How does an antibody hold a surface where charged side chains sit right beside greasy ones? Charges and exposed backbone need partners when they give up water, while hydrocarbon needs a close-fitting cover. That is the problem on our target, an HTH marR-type domain-containing protein from Spartinivicinus. The structures and binding outcomes here are all predictions, with no measured affinities behind them.

Here is the target: MSDLKTDSLTSALQVFRDIDPSLTIDQLIVLLTLGKEGPLRSADIKQKLNLSHHNFADVIEPLFNGHTIRKQSNASFIESGTYADDHRQRVVYVNDDGMKVLKTALSHLS

And here are the starting antibody's heavy and light variable domains: VH: QVQLQQSGPELVRPGASVKMSCKASGYDFTYSHIHWVKQRPGQALEWIGMIQYHNSFWTLNQKFRGKATLNVDKSSNTAYMQLSSLTSEDSAVYYCARSESRRDYWGQGTTLTVSS VL: DIQMTQSPASLSASVGETVTITCRASENVNNRLTWYQQKQGKSPQLLVYNANNLHEGVPSRFSGSGSGTQFSLKINSLQPEDFGGYFCQHRRDASLTFGGGTKLEVK

The two are predicted to dock like this:
Amino acid sequence: MSDLKTDSLTSALQVFRDIDPSLTIDQLIVLLTLGKEGPLRSADIKQKLNLSHHNFADVIEPLFNGHTIRKQSNASFIESGTYADDHRQRVVYVNDDGMKVLKTALSHLS
Amino acid sequence: QVQLQQSGPELVRPGASVKMSCKASGYDFTYSHIHWVKQRPGQALEWIGMIQYHNSFWTLNQKFRGKATLNVDKSSNTAYMQLSSLTSEDSAVYYCARSESRRDYWGQGTTLTVSS
Amino acid sequence: DIQMTQSPASLSASVGETVTITCRASENVNNRLTWYQQKQGKSPQLLVYNANNLHEGVPSRFSGSGSGTQFSLKINSLQPEDFGGYFCQHRRDASLTFGGGTKLEVK
Repeated sequence: MSDLKTDSLTSALQVFRDIDPSLTIDQLIVLLTLGKEGPLRSADIKQKLNLSHHNFADVIEPLFNGHTIRKQSNASFIESGTYADDHRQRVVYVNDDGMKVLKTALSHLS
Repeated sequence: QVQLQQSGPELVRPGASVKMSCKASGYDFTYSHIHWVKQRPGQALEWIGMIQYHNSFWTLNQKFRGKATLNVDKSSNTAYMQLSSLTSEDSAVYYCARSESRRDYWGQGTTLTVSS
Repeated sequence: DIQMTQSPASLSASVGETVTITCRASENVNNRLTWYQQKQGKSPQLLVYNANNLHEGVPSRFSGSGSGTQFSLKINSLQPEDFGGYFCQHRRDASLTFGGGTKLEVK
């Protein structure tokens, strides 16, 4: 049905696939959550998405380091840092590459 | 075309503060980050910090904690850096830059001279 | 903190020669290494991103190589406009840590 907006969602998902075909659904959800609500502490991401320690590590690590198969040039999408006024508060945020991808993908959803 | 236009040269006395600007044009910079970089004459580039336009999150090189403060004005697409308690070691050219994986945009630089 | 060690600090060469500049990271930065050219009095210009990809408009006589902790920028058949400063930079994390630079001068 045209009311399902399947073409718009397909186009948005194709943006992610074109950039990194190895991205998982959990990784897309993390990117979208950080794009909307970031920066966030790792504990807050785990709690919000109900991820165990093992699942979180498997989800988050490829987002920091990019594609792990062969030495192809895939961008990392997230970075970590501290607040400038509190170096003990470590947070994760979407980097410039990740924000560009999110902006492009979301533009298809109008 | 993307441009980062920085404010003009500054001559200040030790102990003062200075605020310099970096105005972005040619793109919607809402979702971009601005980096600030210091270069003393004949020396290497030194990263100061980064600020995100959309949420004003900012992070600093620990060397510049207490020295530099970063801000943005989203309505004018302008990033600001304030340097405090100036000494002669702060005399340098300061660049703002937007760094993407495949593209960089750099401002022309702001020369700061701190004279005793 | 990841440190970048760039060598040589200065290099003299003639037009037409081939030169190589190296950069070593104190920790693995994967392929997240960038090369810049900086002319005197100018802001840095991007040459190579992700270790071995030429930025648009950069002549093919430039090439980058390496991964992990060891990286090289090679310039084949130097042209007069190639003399100036060269810097490496890692982009593994939020900080932009630069190498100490290489001054390439005409012999």

Numbering runs sequentially along each chain, and antibody residues are marked heavy or light. The site takes in target helices bearing Asp96, Asp97, Met99, Lys100 and Lys103, a strand bearing Tyr93, and nearby loops. Each candidate is compared with the working design, the best so far.

## Candidate 1: heavy 33

We begin with tyrosine in place of heavy His33, and predicted affinity falls sharply. The histidine rests against target Tyr93, Asn95 and Asp96, and hydrogen-bonds to that aspartate. With tyrosine, no reliable complex emerges, perhaps because the longer side chain cannot fit the same spot.

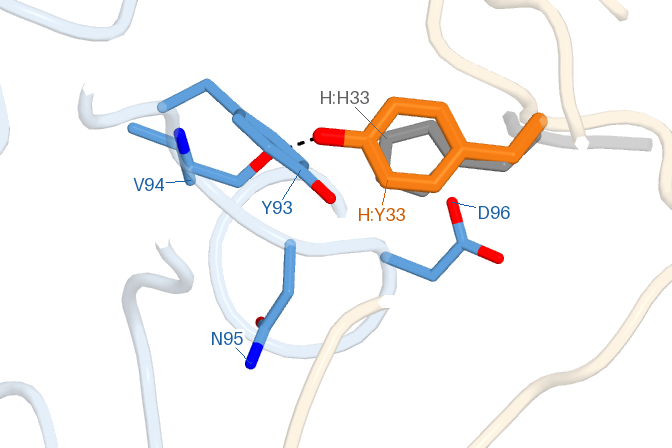
Tyrosine in place of heavy His33, with the old side chain gray, the new one orange, and target Tyr93, Val94, Asn95 and Asp96 blue. These views use one predicted model apiece and draw its polar contacts as dashes; the text counts only contacts that most of the models share.

## Candidate 2: heavy 32 and 57, light 50

Next come threonine in place of heavy Ser32, leucine in place of heavy Phe57 and isoleucine in place of light Asn50. The set is predicted to be severely damaging. Originally, the serine grazes target Asp96, the phenylalanine nestles among Pro39, Tyr83, Val91 and Tyr93, and the asparagine hydrogen-bonds to Ser73. The new placement is uncertain, and we cannot single out a cause.

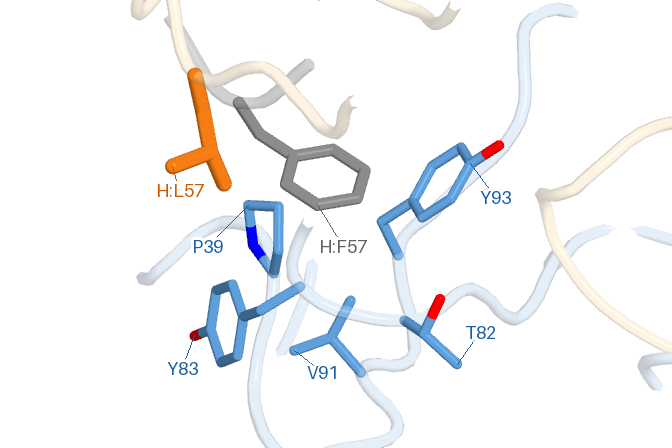
Leucine in place of heavy Phe57, near target Pro39, Tyr83, Val91 and Tyr93.

## Candidate 3: heavy 32, 55 and 57

With glycine in place of both heavy Ser32 and heavy Asn55, and tyrosine in place of heavy Phe57, predicted affinity decreases steeply. Again there is no trustworthy arrangement to inspect. Glycine lacks the side chain with which Asn55 can bond to target Gly38's backbone, and tyrosine brings a hydroxyl to a largely hydrophobic patch. Either could matter.

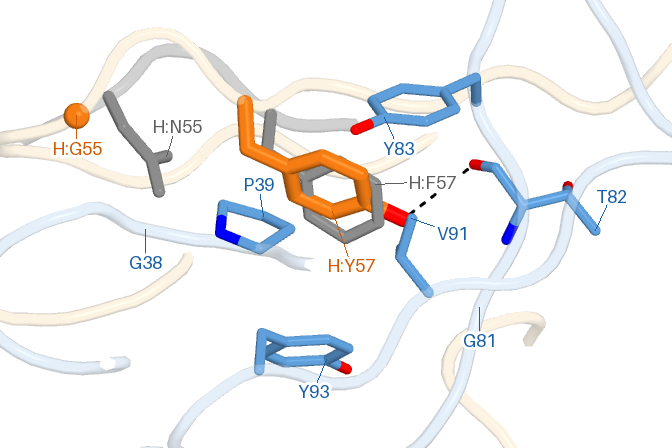
Tyrosine in place of heavy Phe57 and glycine in place of heavy Asn55, near target Gly38, Pro39, Tyr83 and Tyr93.

## Candidate 4: heavy 32

Now take tyrosine in place of heavy Ser32. It is predicted to be tolerated, with essentially no change. The ring reaches past target Asp96 to Lys100 and Lys103, but only brushes them, and elsewhere light Asn30 gains a hydrogen bond to target Asn65. We keep the starting design.

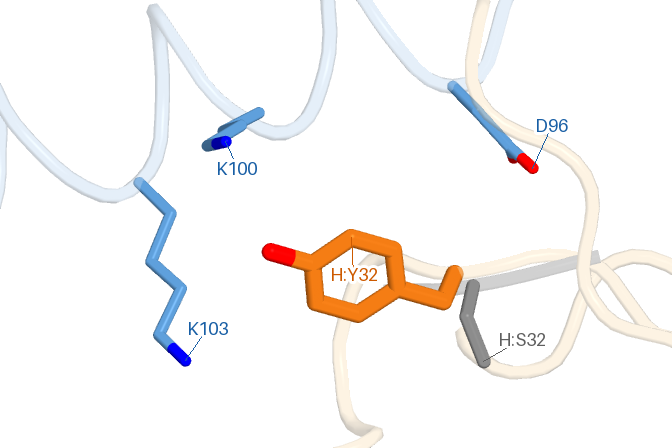
Tyrosine in place of heavy Ser32, near target Asp96, Lys100 and Lys103.

## Candidate 5: heavy 32 and 55, light 31

Here tyrosine in place of heavy Ser32 is joined by histidine in place of heavy Asn55 and isoleucine in place of light Asn31. Predicted affinity rises.

Where the asparagine bonded to target Gly38's backbone, histidine bonds to that of both Gly35 and Gly38, and lies against them and Pro39. Glycines leave backbone accessible, which plausibly suits a flat, polar ring. The tyrosine now settles against target Asp96, Met99 and Lys100. Meanwhile, light position 31 gives up a faint contact with target Ser73, and heavy Gln52 loses its bond to target Val94.

Tyrosine alone made no difference, so the gain seems to need at least one companion swap. All three enter the working design.

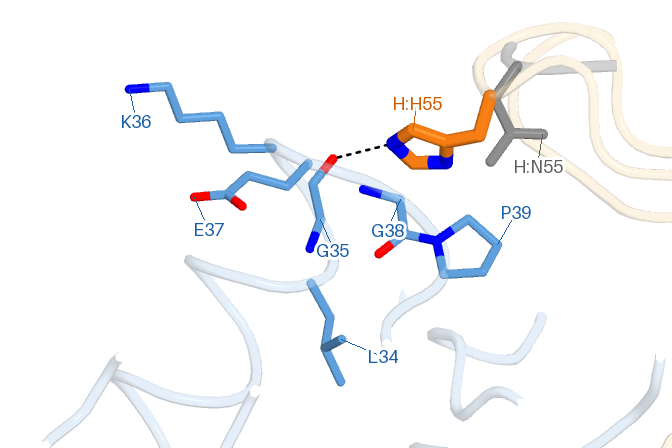
Histidine in place of heavy Asn55, near target Gly35, Gly38 and Pro39.

## Candidate 6: heavy 57, light 31 and 92

Asparagine in place of heavy Phe57, valine in place of light Ile31 and asparagine in place of light Arg92 are together computed to be highly unfavorable. No dependable complex results. The two light residues had little contact to lose, so suspicion falls on removing the ring from around target Tyr83 and Tyr93, though that swap is not isolated.

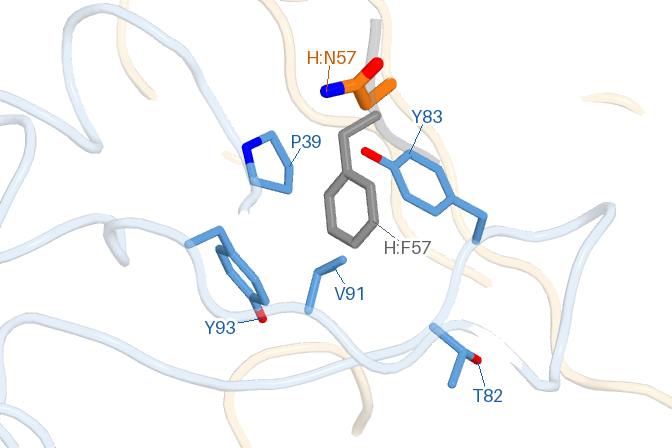
Asparagine in place of heavy Phe57, overlaid on the earlier design's pose near target Pro39, Tyr83, Val91 and Tyr93.

## Candidate 7: light 94

Put tryptophan in place of light Ala94, and predicted affinity falls a long way. Alanine touches target Tyr93 while its backbone hydrogen-bonds to that of Ser80. Such a close approach probably leaves no room for an indole, although the variant's position is too uncertain to confirm a clash.

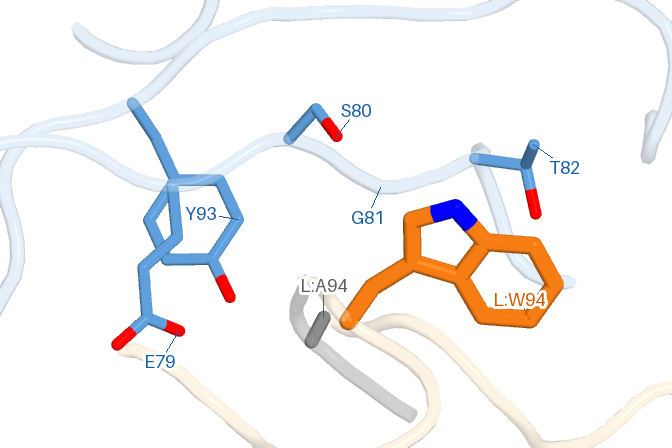
Tryptophan in place of light Ala94, near target Ser80, Gly81 and Tyr93.

## Candidate 8: heavy 31, 32 and 98

This candidate has phenylalanine in place of heavy Tyr31, threonine in place of heavy Tyr32 and leucine in place of heavy Arg98. Predicted affinity decreases. Phenylalanine still covers target Met99 and Lys103, but threonine drops the packing against Asp96, Met99 and Lys100, and leucine forfeits a salt bridge to Asp96. A new bond from heavy His35 to that aspartate apparently cannot compensate.

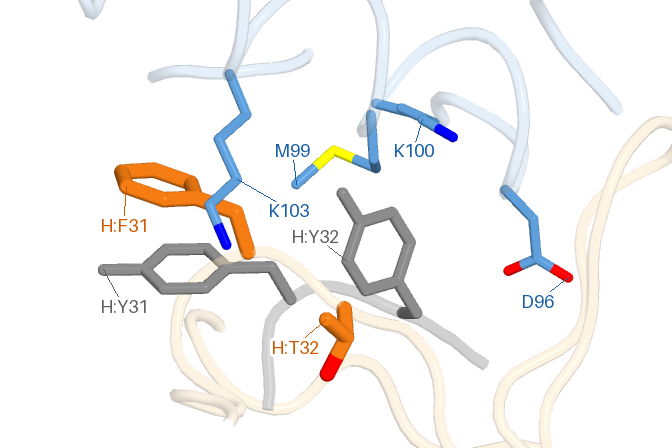
Phenylalanine in place of heavy Tyr31 and threonine in place of heavy Tyr32, near target Asp96, Met99, Lys100 and Lys103.

## Candidate 9: heavy 31

Glutamine in place of heavy Tyr31 is computed to be unfavorable. It keeps the contact with target Lys103 but leaves Met99, as does neighboring heavy Tyr32. The methionine seems better served by an aromatic face than by an amide.

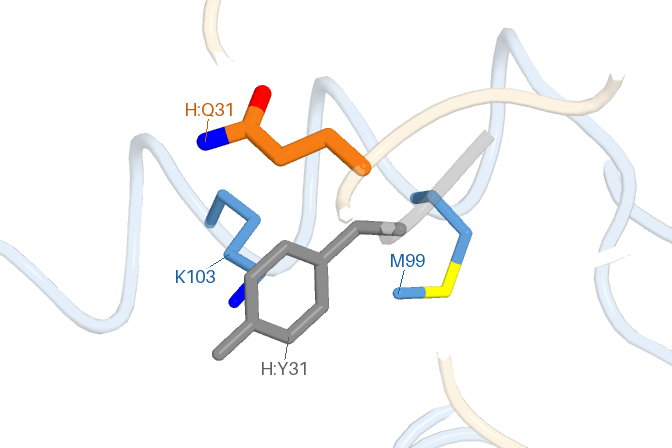
Glutamine in place of heavy Tyr31, near target Met99 and Lys103.

## Candidate 10: heavy 58

With threonine in place of heavy Trp58, predicted affinity increases. Both residues touch target Ala84 and pair with it backbone to backbone, so the local contacts do not explain the gain. Farther off, heavy Gln62 meets target His87, light Arg92 meets Phe64 and light Asn50 bonds to Ser73, while heavy His33 and Phe57 lose some packing. Perhaps the antibody seats itself differently. The threonine joins the working design.

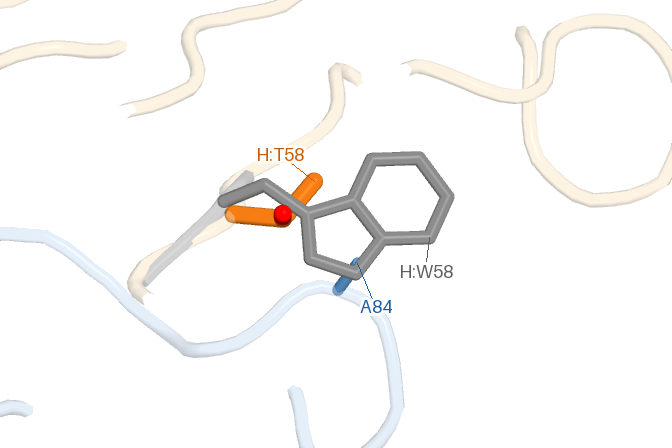
Threonine in place of heavy Trp58, beside target Ala84.

## Candidate 11: heavy 50

For aspartate in place of heavy Met50, predicted affinity falls. Methionine lies against target Tyr93, whereas aspartate finds no lasting partner, and heavy His33 and Thr59 lose hydrogen bonds to target Asp96 and Thr82. A short, charged group is probably a poor neighbor for that ring.

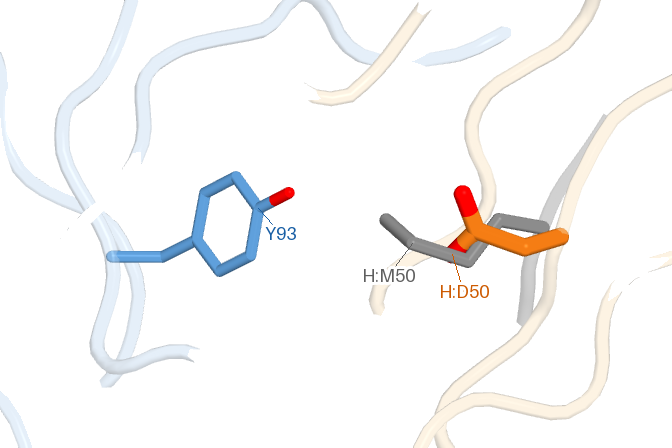
Aspartate in place of heavy Met50, near target Tyr93.

## Candidate 12: light 94

Isoleucine in place of light Ala94 is predicted to be damaging. The backbone bond to target Ser80 disappears, and only glancing contacts with Ser80, Gly81 and Tyr93 remain. As with tryptophan, added bulk seems to prevent a close approach.

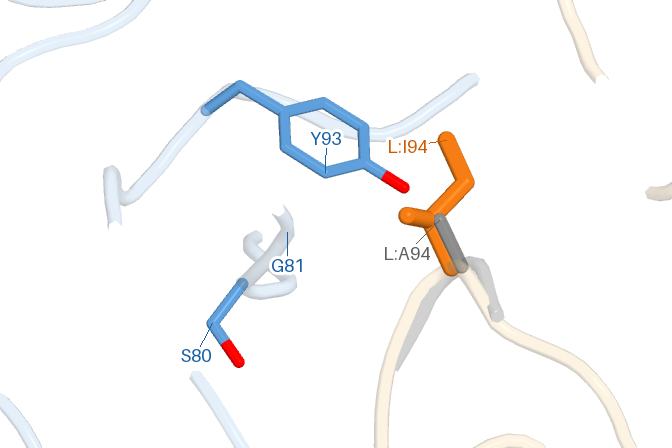
Isoleucine in place of light Ala94, near target Ser80, Gly81 and Tyr93.

## Candidate 13: heavy 59

With lysine in place of heavy Thr59, predicted affinity decreases greatly. Threonine hydrogen-bonds to the backbone of target Thr82, while lysine merely skims Gly81, Thr82 and Ala84. Lysine can donate hydrogen bonds too, but its amine presumably sits too far out to stand in for the hydroxyl.

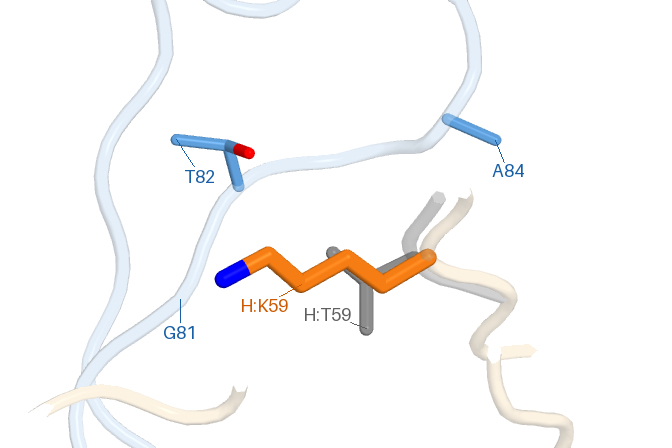
Lysine in place of heavy Thr59, near target Gly81, Thr82 and Ala84.

## Candidate 14: heavy 100, light 92 and 93

Now consider aspartate in place of heavy Glu100, phenylalanine in place of light Arg92 and asparagine in place of light Asp93. The combination is computed to be unfavorable. Like the glutamate, aspartate bridges to target Lys100 while sitting near the like charge of Asp97. But light position 92 leaves target Phe64, light position 93 loses its salt bridge to Arg90, and heavy Arg98 loses its own to Asp96. These losses may add up.

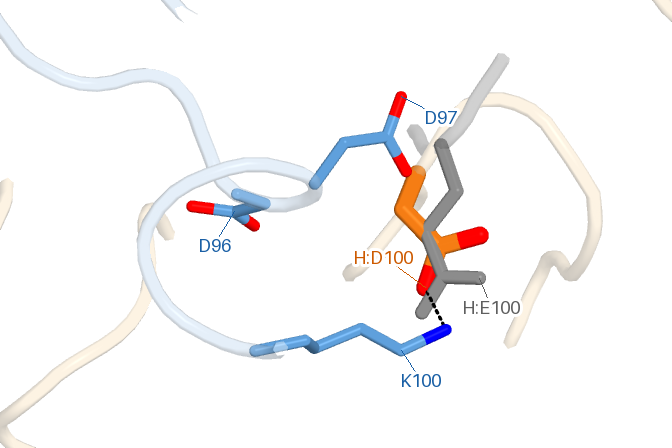
Aspartate in place of heavy Glu100, near target Asp96, Asp97 and Lys100.

## Candidate 15: heavy 31

Lysine in place of heavy Tyr31 is predicted to be very damaging. The ring's packing against target Met99 and Lys103 shrinks to a faint touch on Met99, and heavy Arg98's salt bridge to Asp96 goes too. Repulsion from the target's lysines could explain why this fares worse than glutamine.

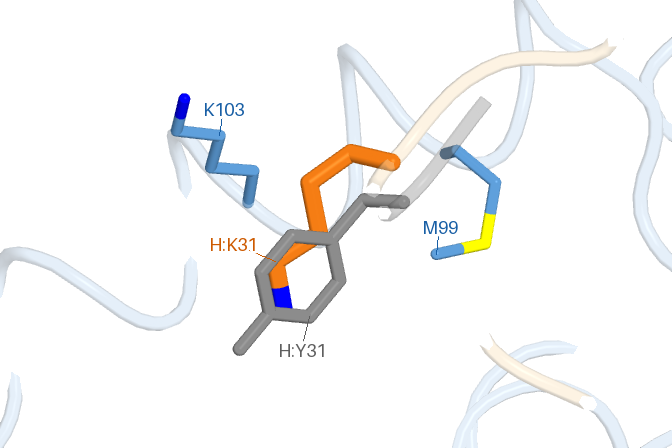
Lysine in place of heavy Tyr31, near target Met99 and Lys103.

## Candidate 16: heavy 31, light 50 and 92

With arginine in place of heavy Tyr31, serine in place of light Asn50 and asparagine in place of light Arg92, predicted affinity falls steeply. The old residues engaged target Met99 and Lys103, Ser73, and Phe64 respectively; the variant has no convincing placement. Positive charge near Lys103 is again a suspect, but the light swaps may contribute.

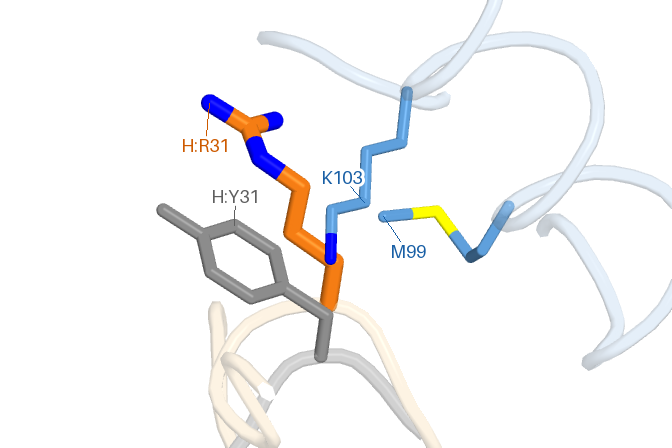
Arginine in place of heavy Tyr31, near target Met99 and Lys103.

## Candidate 17: heavy 59

Isoleucine in place of heavy Thr59 is computed to be strongly unfavorable. It presses against target Gly81, Thr82 and Tyr93, yet the hydrogen bond to Thr82 is gone, and heavy Phe57 slips off target Val91. Together with lysine, this suggests that the position needs a short hydrogen-bonding side chain, and that extra packing is no substitute.

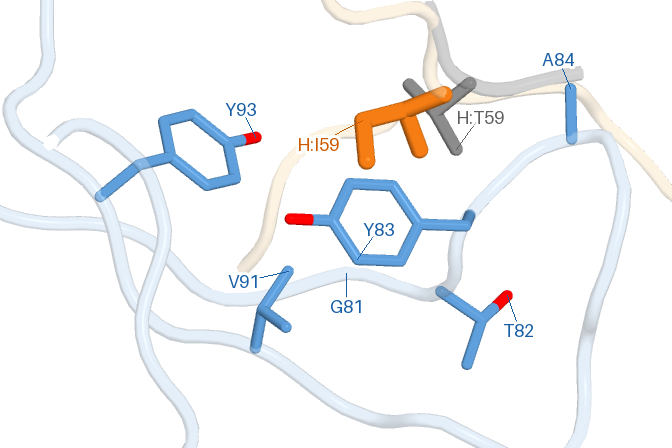
Isoleucine in place of heavy Thr59, near target Gly81, Thr82, Val91 and Tyr93.

## What the target wants

The best design overall is candidate 10, carrying heavy Tyr32, His55 and Thr58 and light Ile31. Its modelled interface is confident, and its predicted affinity is far above the start's.

Here is its sequence: VH: QVQLQQSGPELVRPGASVKMSCKASGYDFTYYHIHWVKQRPGQALEWIGMIQYHHSFTTLNQKFRGKATLNVDKSSNTAYMQLSSLTSEDSAVYYCARSESRRDYWGQGTTLTVSS VL: DIQMTQSPASLSASVGETVTITCRASENVNIRLTWYQQKQGKSPQLLVYNANNLHEGVPSRFSGSGSGTQFSLKINSLQPEDFGGYFCQHRRDASLTFGGGTKLEVK

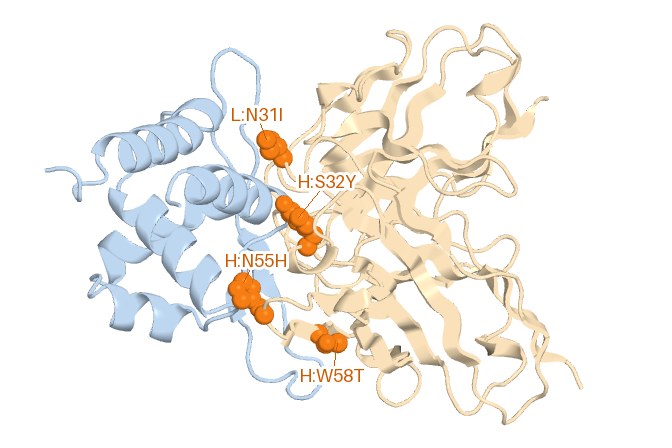
The whole final complex, with the target pale blue, the antibody pale orange and the side chains that differ from the start as orange spheres.

The predictions favor hydrophobic cover for target Met99 and Tyr93: aromatic rings at heavy 31 and probably 32 for the former, and heavy Met50 and Phe57 for the latter. Every candidate replacing Phe57 fares far worse, though always with other swaps alongside.

For the target's charges, the favored design pairs heavy His33 and Arg98 with Asp96, heavy Ser101 with Asp97, heavy Glu100 with Lys100, and light Asp93 with Arg90. Of these, only His33 is tested alone.

Along exposed target backbone, the predictions favor compact partners: heavy Thr59 at Thr82, heavy Thr58 at Ala84, light Ala94 at Ser80 and, as part of a combination, heavy His55 at Gly35 and Gly38. They argue against added bulk at heavy 33 or light 94, positive charge at heavy 31, negative charge at heavy 50, and trading the hydroxyl of heavy Thr59 for a longer or greasier side chain.